# Designing a binder for an exposed strand of a PC4-like protein

The surface this binder covered was a short beta strand rich in lysine and arginine, together with the loops at its ends and part of a nearby helix. It belongs to a Planctomycetia protein containing a transcriptional coactivator p15 (PC4) C-terminal domain. All structures and binding effects here are model predictions, and experiments might show otherwise.

The target: MTKESNENNQPVKKFRLRGISASVFENKTEKGQTFFKVTVSRSYKDGKGFKSTNTFSRDDLPMLSEVTTAAWREILKRESEQPASE

The starting minibinder, 91 residues long: GIVMKITVKFKKGNTLTINVIRDEERNILIYEAEFIKIDGGKPSTYEYVYIDPIVDSTEEIKEEAEEVIADVAEDFNEDVDDALIEIEKLN

In silico complex, binder last:
Amino acid sequence: MTKESNENNQPVKKFRLRGISASVFENKTEKGQTFFKVTVSRSYKDGKGFKSTNTFSRDDLPMLSEVTTAAWREILKRESEQPASE
Amino acid sequence: GIVMKITVKFKKGNTLTINVIRDEERNILIYEAEFIKIDGGKPSTYEYVYIDPIVDSTEEIKEEAEEVIADVAEDFNEDVDDALIEIEKLN
């Protein structure tokens, strides 16, 4: 009935440090301009598999800082590589 | 420097390349991976940077690399059992 597909919306780059991840997604405006968004998560094992959360303890924060800084620098790099608007 | 390079060729023609980099100053191993997906002849590139503590055992490095491969394969629904995997140690 409802048709939703997220299979084609994979991050263009993912940084992971000890279960703490920052994923960079490429998006387009209606006019075709590229912009980037980041999601952050912490994955942990729950008996059957991995779960993710958007909450972090004190000891996670240095690693979160590392991956978000890496994602920020990656976006700056990709923005500098884009051709100017026609 | 790079201590290992892993190349994975999946049955669909998609490829994953992993460079394992030892960083002695930070006491870490960095797995820089690039997955190239072919959709109707058009390549798309997806990158992964996984960081772990240093281990000295080649077998432990291979085990961690296999986890990276499995994660990428799960993301893109690839079958690891049908893949051709080449490992080059660069010590």

The binder's fourth strand paired with the target's through backbone hydrogen bonds to target V12, K14 and R16, while its first helix reached target Q10 and R16. Each mutant was made from the best design so far, the incumbent, and compared with it.

## Y46H

Binder Y46, on the pairing strand, rested against target Q10. Replacing it with histidine produced tighter predicted binding, and this mutant became the incumbent. H46 hydrogen-bonded to the backbone of target P11, and binder D71 gained a salt bridge to target K14. The smaller ring probably put a polar nitrogen where the target's backbone could use it.

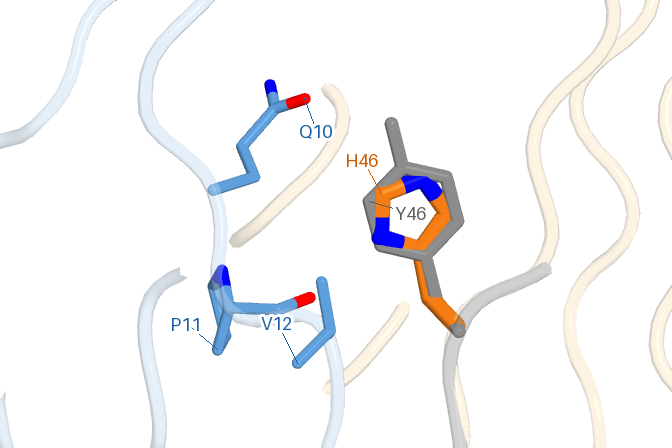
Y46H beside target Q10, P11 and V12, with the old side chain gray, the new one orange and target residues blue. Only one of the repeated predictions is pictured each time, with dashes for its possible hydrogen bonds; only those that persist from model to model count as bonds in the text.

## D75V

Binder D75, in the first helix, hydrogen-bonded through its backbone to target Q10. With valine there, binding was expected to be far poorer. The binder could no longer be placed reliably on the target. Valine has the same backbone groups, so the cause may have been indirect: its branched side chain suits helices poorly.

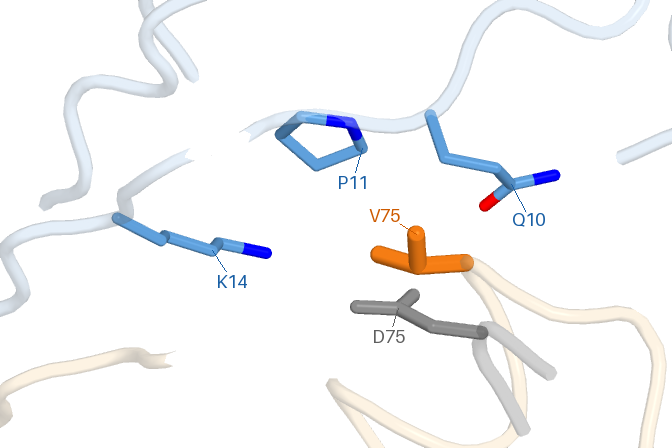
D75V with target Q10, P11 and K14.

## D71N

On the same helix, binder D71 formed salt bridges with target K14 and R16. The model suggested that asparagine hindered recognition of the target. N71 was left with only a hydrogen bond to K14. Since the side chains are similar in size, the missing negative charge was the likely cause.

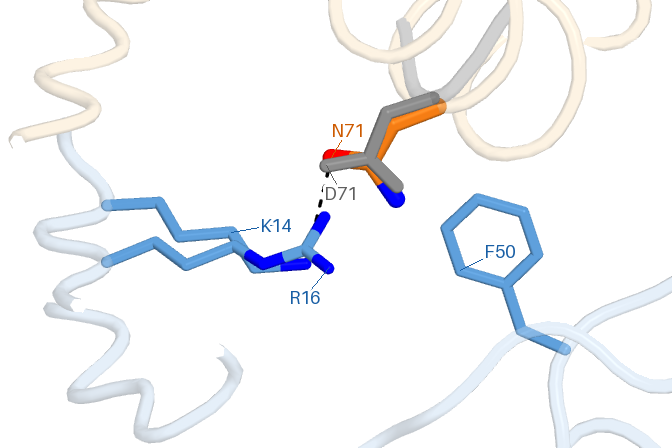
D71N with the target's K14, R16 and F50.

## F76H

Binder F76, also in the first helix, lay against target Q10. Predicted binding worsened with histidine in its place. H76 still touched Q10, so the contacts alone did not explain the loss, though a smaller, more polar ring may have packed less well.

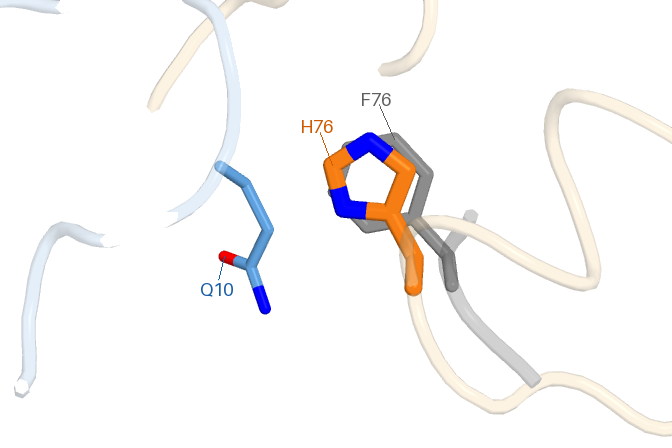
F76H next to target Q10.

## V49E

Binder V49, midway along the pairing strand, shared backbone hydrogen bonds with target K14 and R16 and touched target F15. The computed verdict on glutamate was a loss. All those contacts survived, but a charged group was probably a poor neighbour for the nonpolar F15 ring, and glutamate favors strands less than valine does.

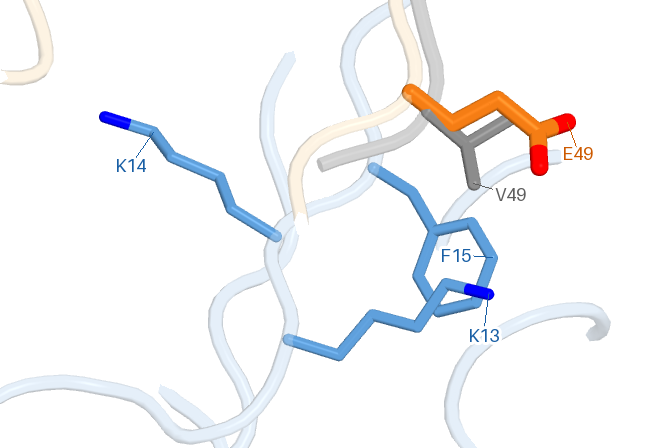
V49E alongside target K13, K14 and F15.

## Y48N

Binder Y48, on the same strand, leaned on target K14. Replacement with asparagine produced much weaker predicted binding, and no dependable arrangement of the complex emerged. An aromatic ring can cover the long hydrocarbon stem of a lysine, which a short amide probably could not.

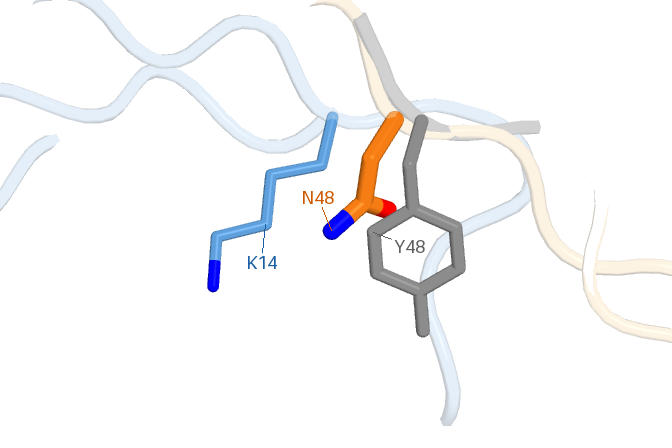
Y48N beside target K14.

## F76Q

This replacement put glutamine at binder F76, the helix residue resting on target Q10. Binding was expected to be far poorer, and the binder's placement became uncertain. Together with the milder loss from histidine, this suggested that the position preferred a ring, especially a nonpolar one.

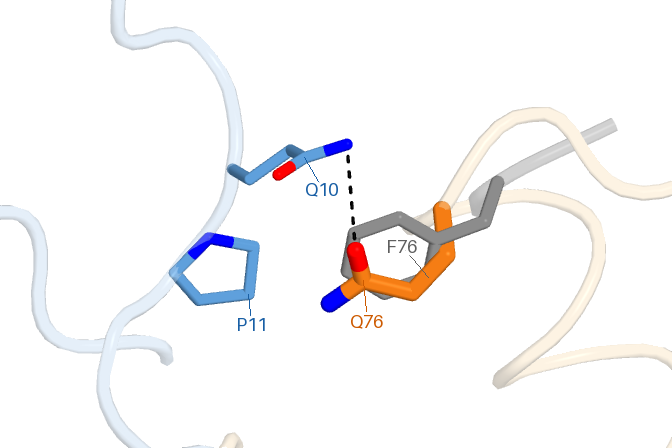
F76Q near target Q10 and P11.

## Y50F

Binder Y50, on the pairing strand, lay against target R16. According to the model, phenylalanine enhanced recognition, and Y50F joined Y46H in the incumbent. F50 kept the contact with R16 and added no partner to explain the gain. Perhaps the ring did the useful work, while the hydroxyl was costly to shield from water.

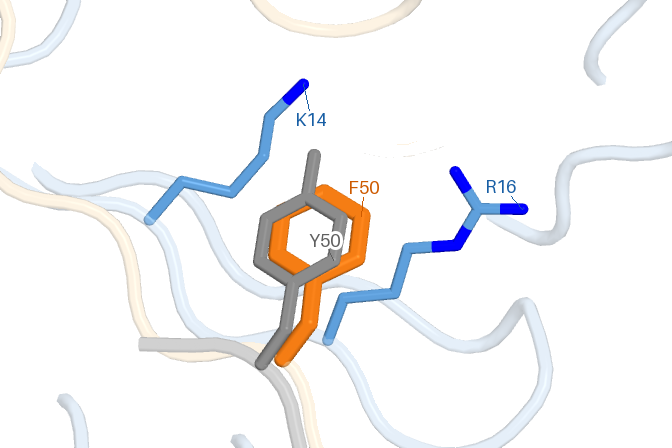
Y50F with target K14 and R16.

## H46L

Binder H46 hydrogen-bonded to the backbone of target P11. With leucine there, predicted binding worsened sharply, leaving no trustworthy model of the complex. Leucine's side chain cannot form hydrogen bonds, which supported the idea that histidine's polar contact mattered.

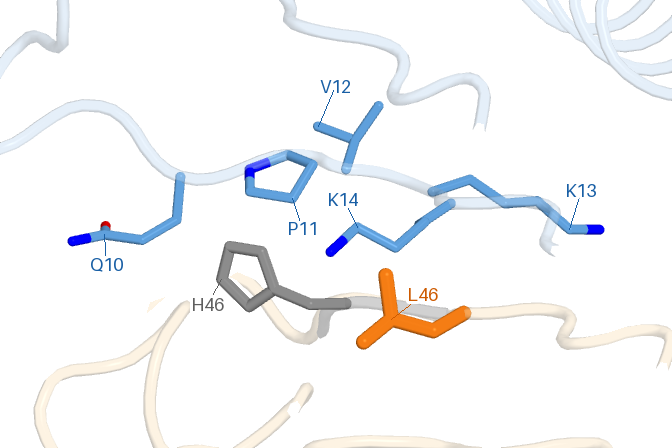
H46L laid onto the earlier design's pose, with target Q10, P11, V12, K13 and K14.

## V72I

Binder V72, in the first helix, had no lasting contact with the target. The computed verdict on isoleucine was a gain, and the incumbent now carried Y46H/Y50F/V72I. I72 made no regular contact either, but binder F50 now also touched target K14, and binder D52 formed a salt bridge with target R16. The extra carbon may have adjusted the binder's internal packing and so presented the strand better.

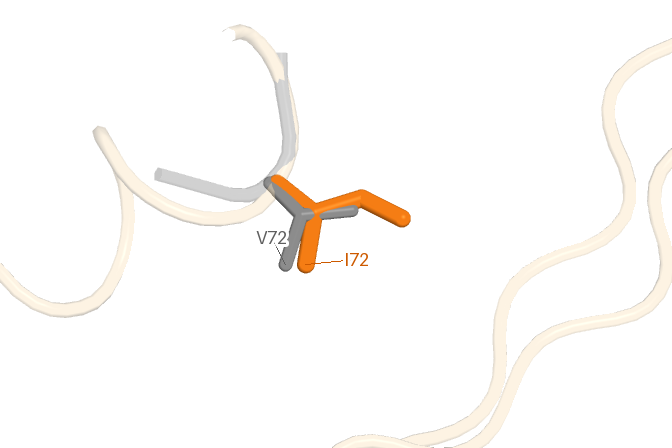
V72I, with no target residue close enough to draw.

## E47K

On the pairing strand, binder E47 made backbone hydrogen bonds with target V12 and K14. It also lay against target K13 and formed salt bridges with it and target R78, though it sat near the target's like-charged E74. Lysine produced much weaker predicted binding, with no reliable docking. Repulsion from K13 and R78 presumably outweighed any attraction to E74.

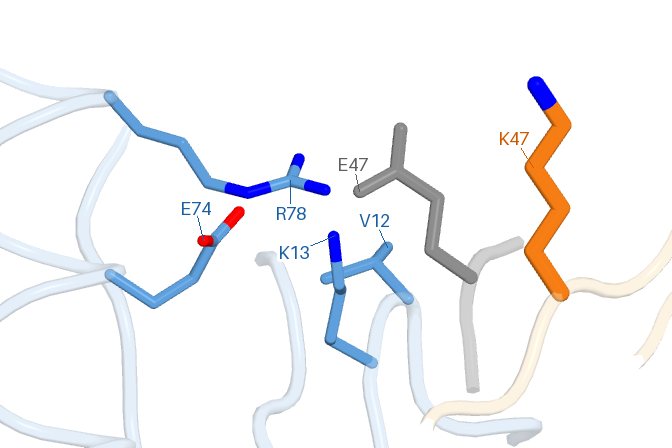
E47K among target V12, K13, E74 and R78.

## H46Y

Binder H46, which by now touched target Q10 as well as bonding to target P11, was changed back to tyrosine. Binding was expected to be far poorer. Y46 still met Q10, but the P11 hydrogen bond disappeared, as did the salt bridge from binder D71 to target K14. Both had arrived with histidine, suggesting that this residue helped seat the helix as well as the strand.

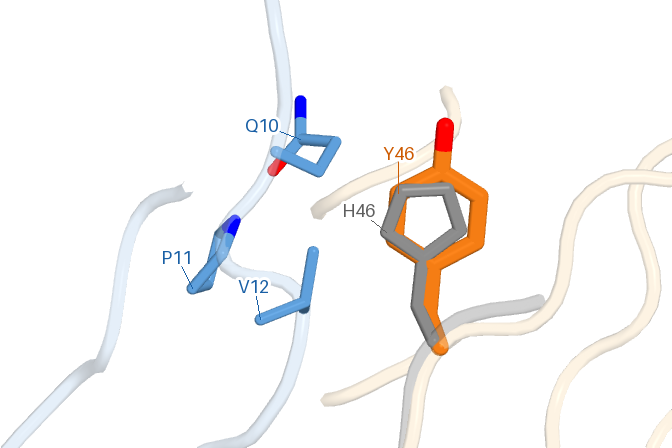
H46Y beside target Q10, P11 and V12.

## E74K

The binder's own E74, in the first helix, had no consistent partner on the target. The model suggested that lysine left recognition essentially unaffected, so the incumbent stayed. K74 found no partner either, which probably explained why reversing this charge mattered so little.

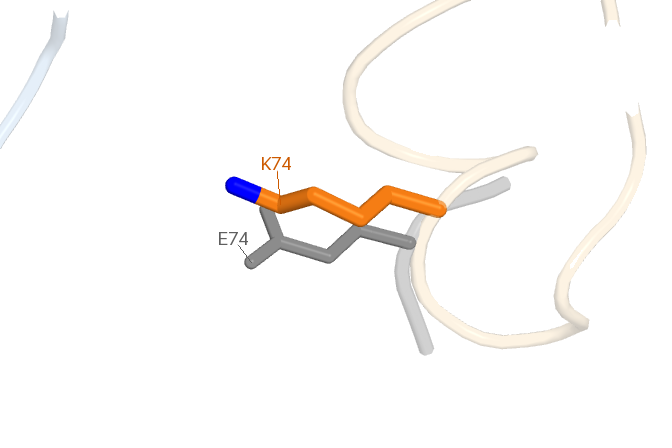
Binder replacement E74K, with no target residue near enough to show.

## I6V

Binder I6, on the first strand, did not engage the target. Predicted binding held with valine, and the replacement was not kept. V6 also stayed out of the interface, and the fold apparently tolerated a slightly smaller side chain.

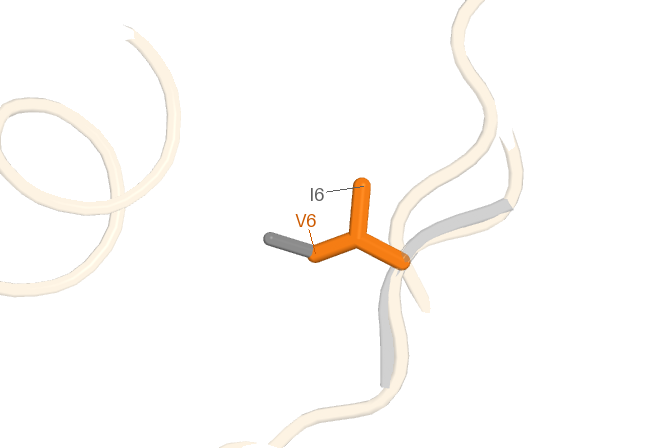
I6V, with no target residue within drawing range.

## V68D

Binder V68, in the first helix, only grazed target R16. The computed verdict on aspartate was neutral, and the incumbent stood. Binder D68 and E64 both gained salt bridges to R16, while binder D71 lost its bridges to target K14 and R16. The acids seemed to compete, exchanging partners for no net benefit.

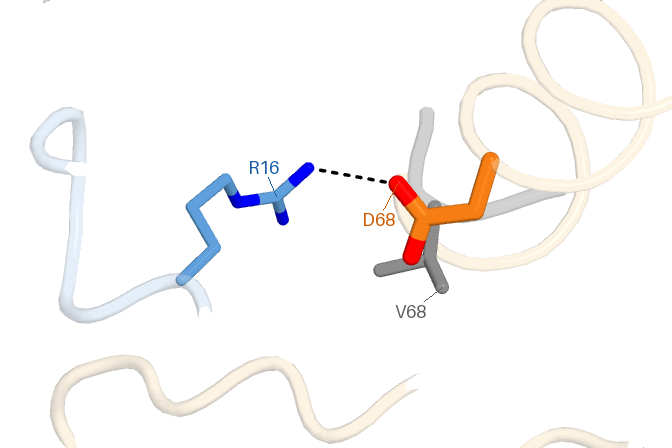
V68D next to target R16.

## T45K

Binder T45, early in the pairing strand, brushed target V12. Lysine produced essentially unaltered predicted binding and was not carried forward. K45 touched V12 just as lightly, so its side chain probably pointed mostly into solvent.

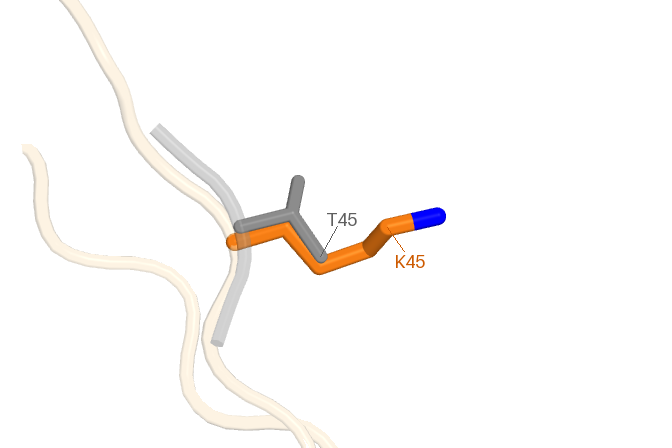
T45K, with no target residue close enough to appear.

## R26K

Binder R26, in a loop, had formed a salt bridge with target E66 in the starting design but had no stable contact in the incumbent. With lysine, binding was expected to be comparable, and arginine stayed. K26 likewise lacked a partner, so exchanging one positive residue for another probably changed little.

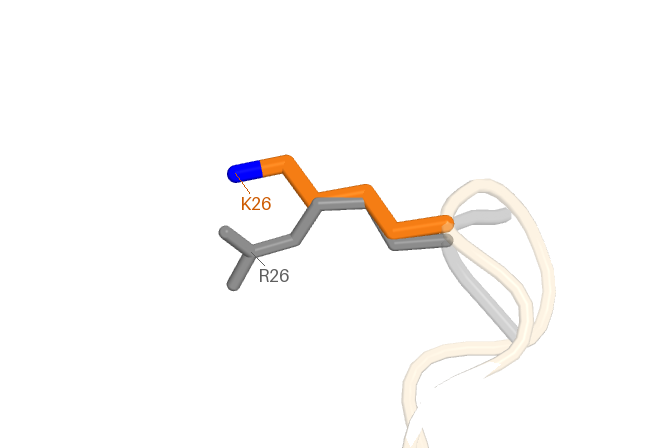
R26K, with no target residue near enough to draw.

## What this target wants from a binder

The best design was Y46H/Y50F/V72I. It had a confidently modelled interface and was predicted to bind far better than the starting design.

Its sequence: GIVMKITVKFKKGNTLTINVIRDEERNILIYEAEFIKIDGGKPSTHEYVFIDPIVDSTEEIKEEAEEVIADIAEDFNEDVDDALIEIEKLN

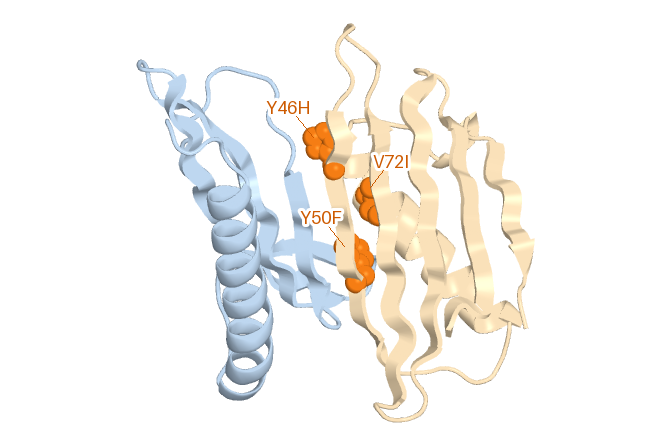
The whole final complex, with the target pale blue, the binder pale orange and side chains that differ from the start as orange spheres.

The predictions favored a binder strand whose backbone, at E47, V49 and I51, paired with the target from V12 to R18. Along that strand, they preferred histidine at 46 to reach the backbone of target P11, an acid at 47 for target K13 and R78, and nonpolar valine at 49 against target F15. Aromatic rings at binder 48 and 50 covered target K14 and R16, with phenylalanine preferred to tyrosine at 50. Binder I51, D52 and P53 met target L17, R16 and R18 respectively, but were never varied.

On the binder's helix, the predictions favored a negative charge at 71 for target K14 and R16, phenylalanine at 76 against target Q10, and isoleucine at 72 behind the interface. An extra acid at 68 only rearranged salt bridges. They disfavored neutralizing binder D71, reversing the charge of E47, putting an acid at 49, trading the rings at 48 or 76 for smaller polar groups, and placing valine at 75 or leucine or tyrosine at 46.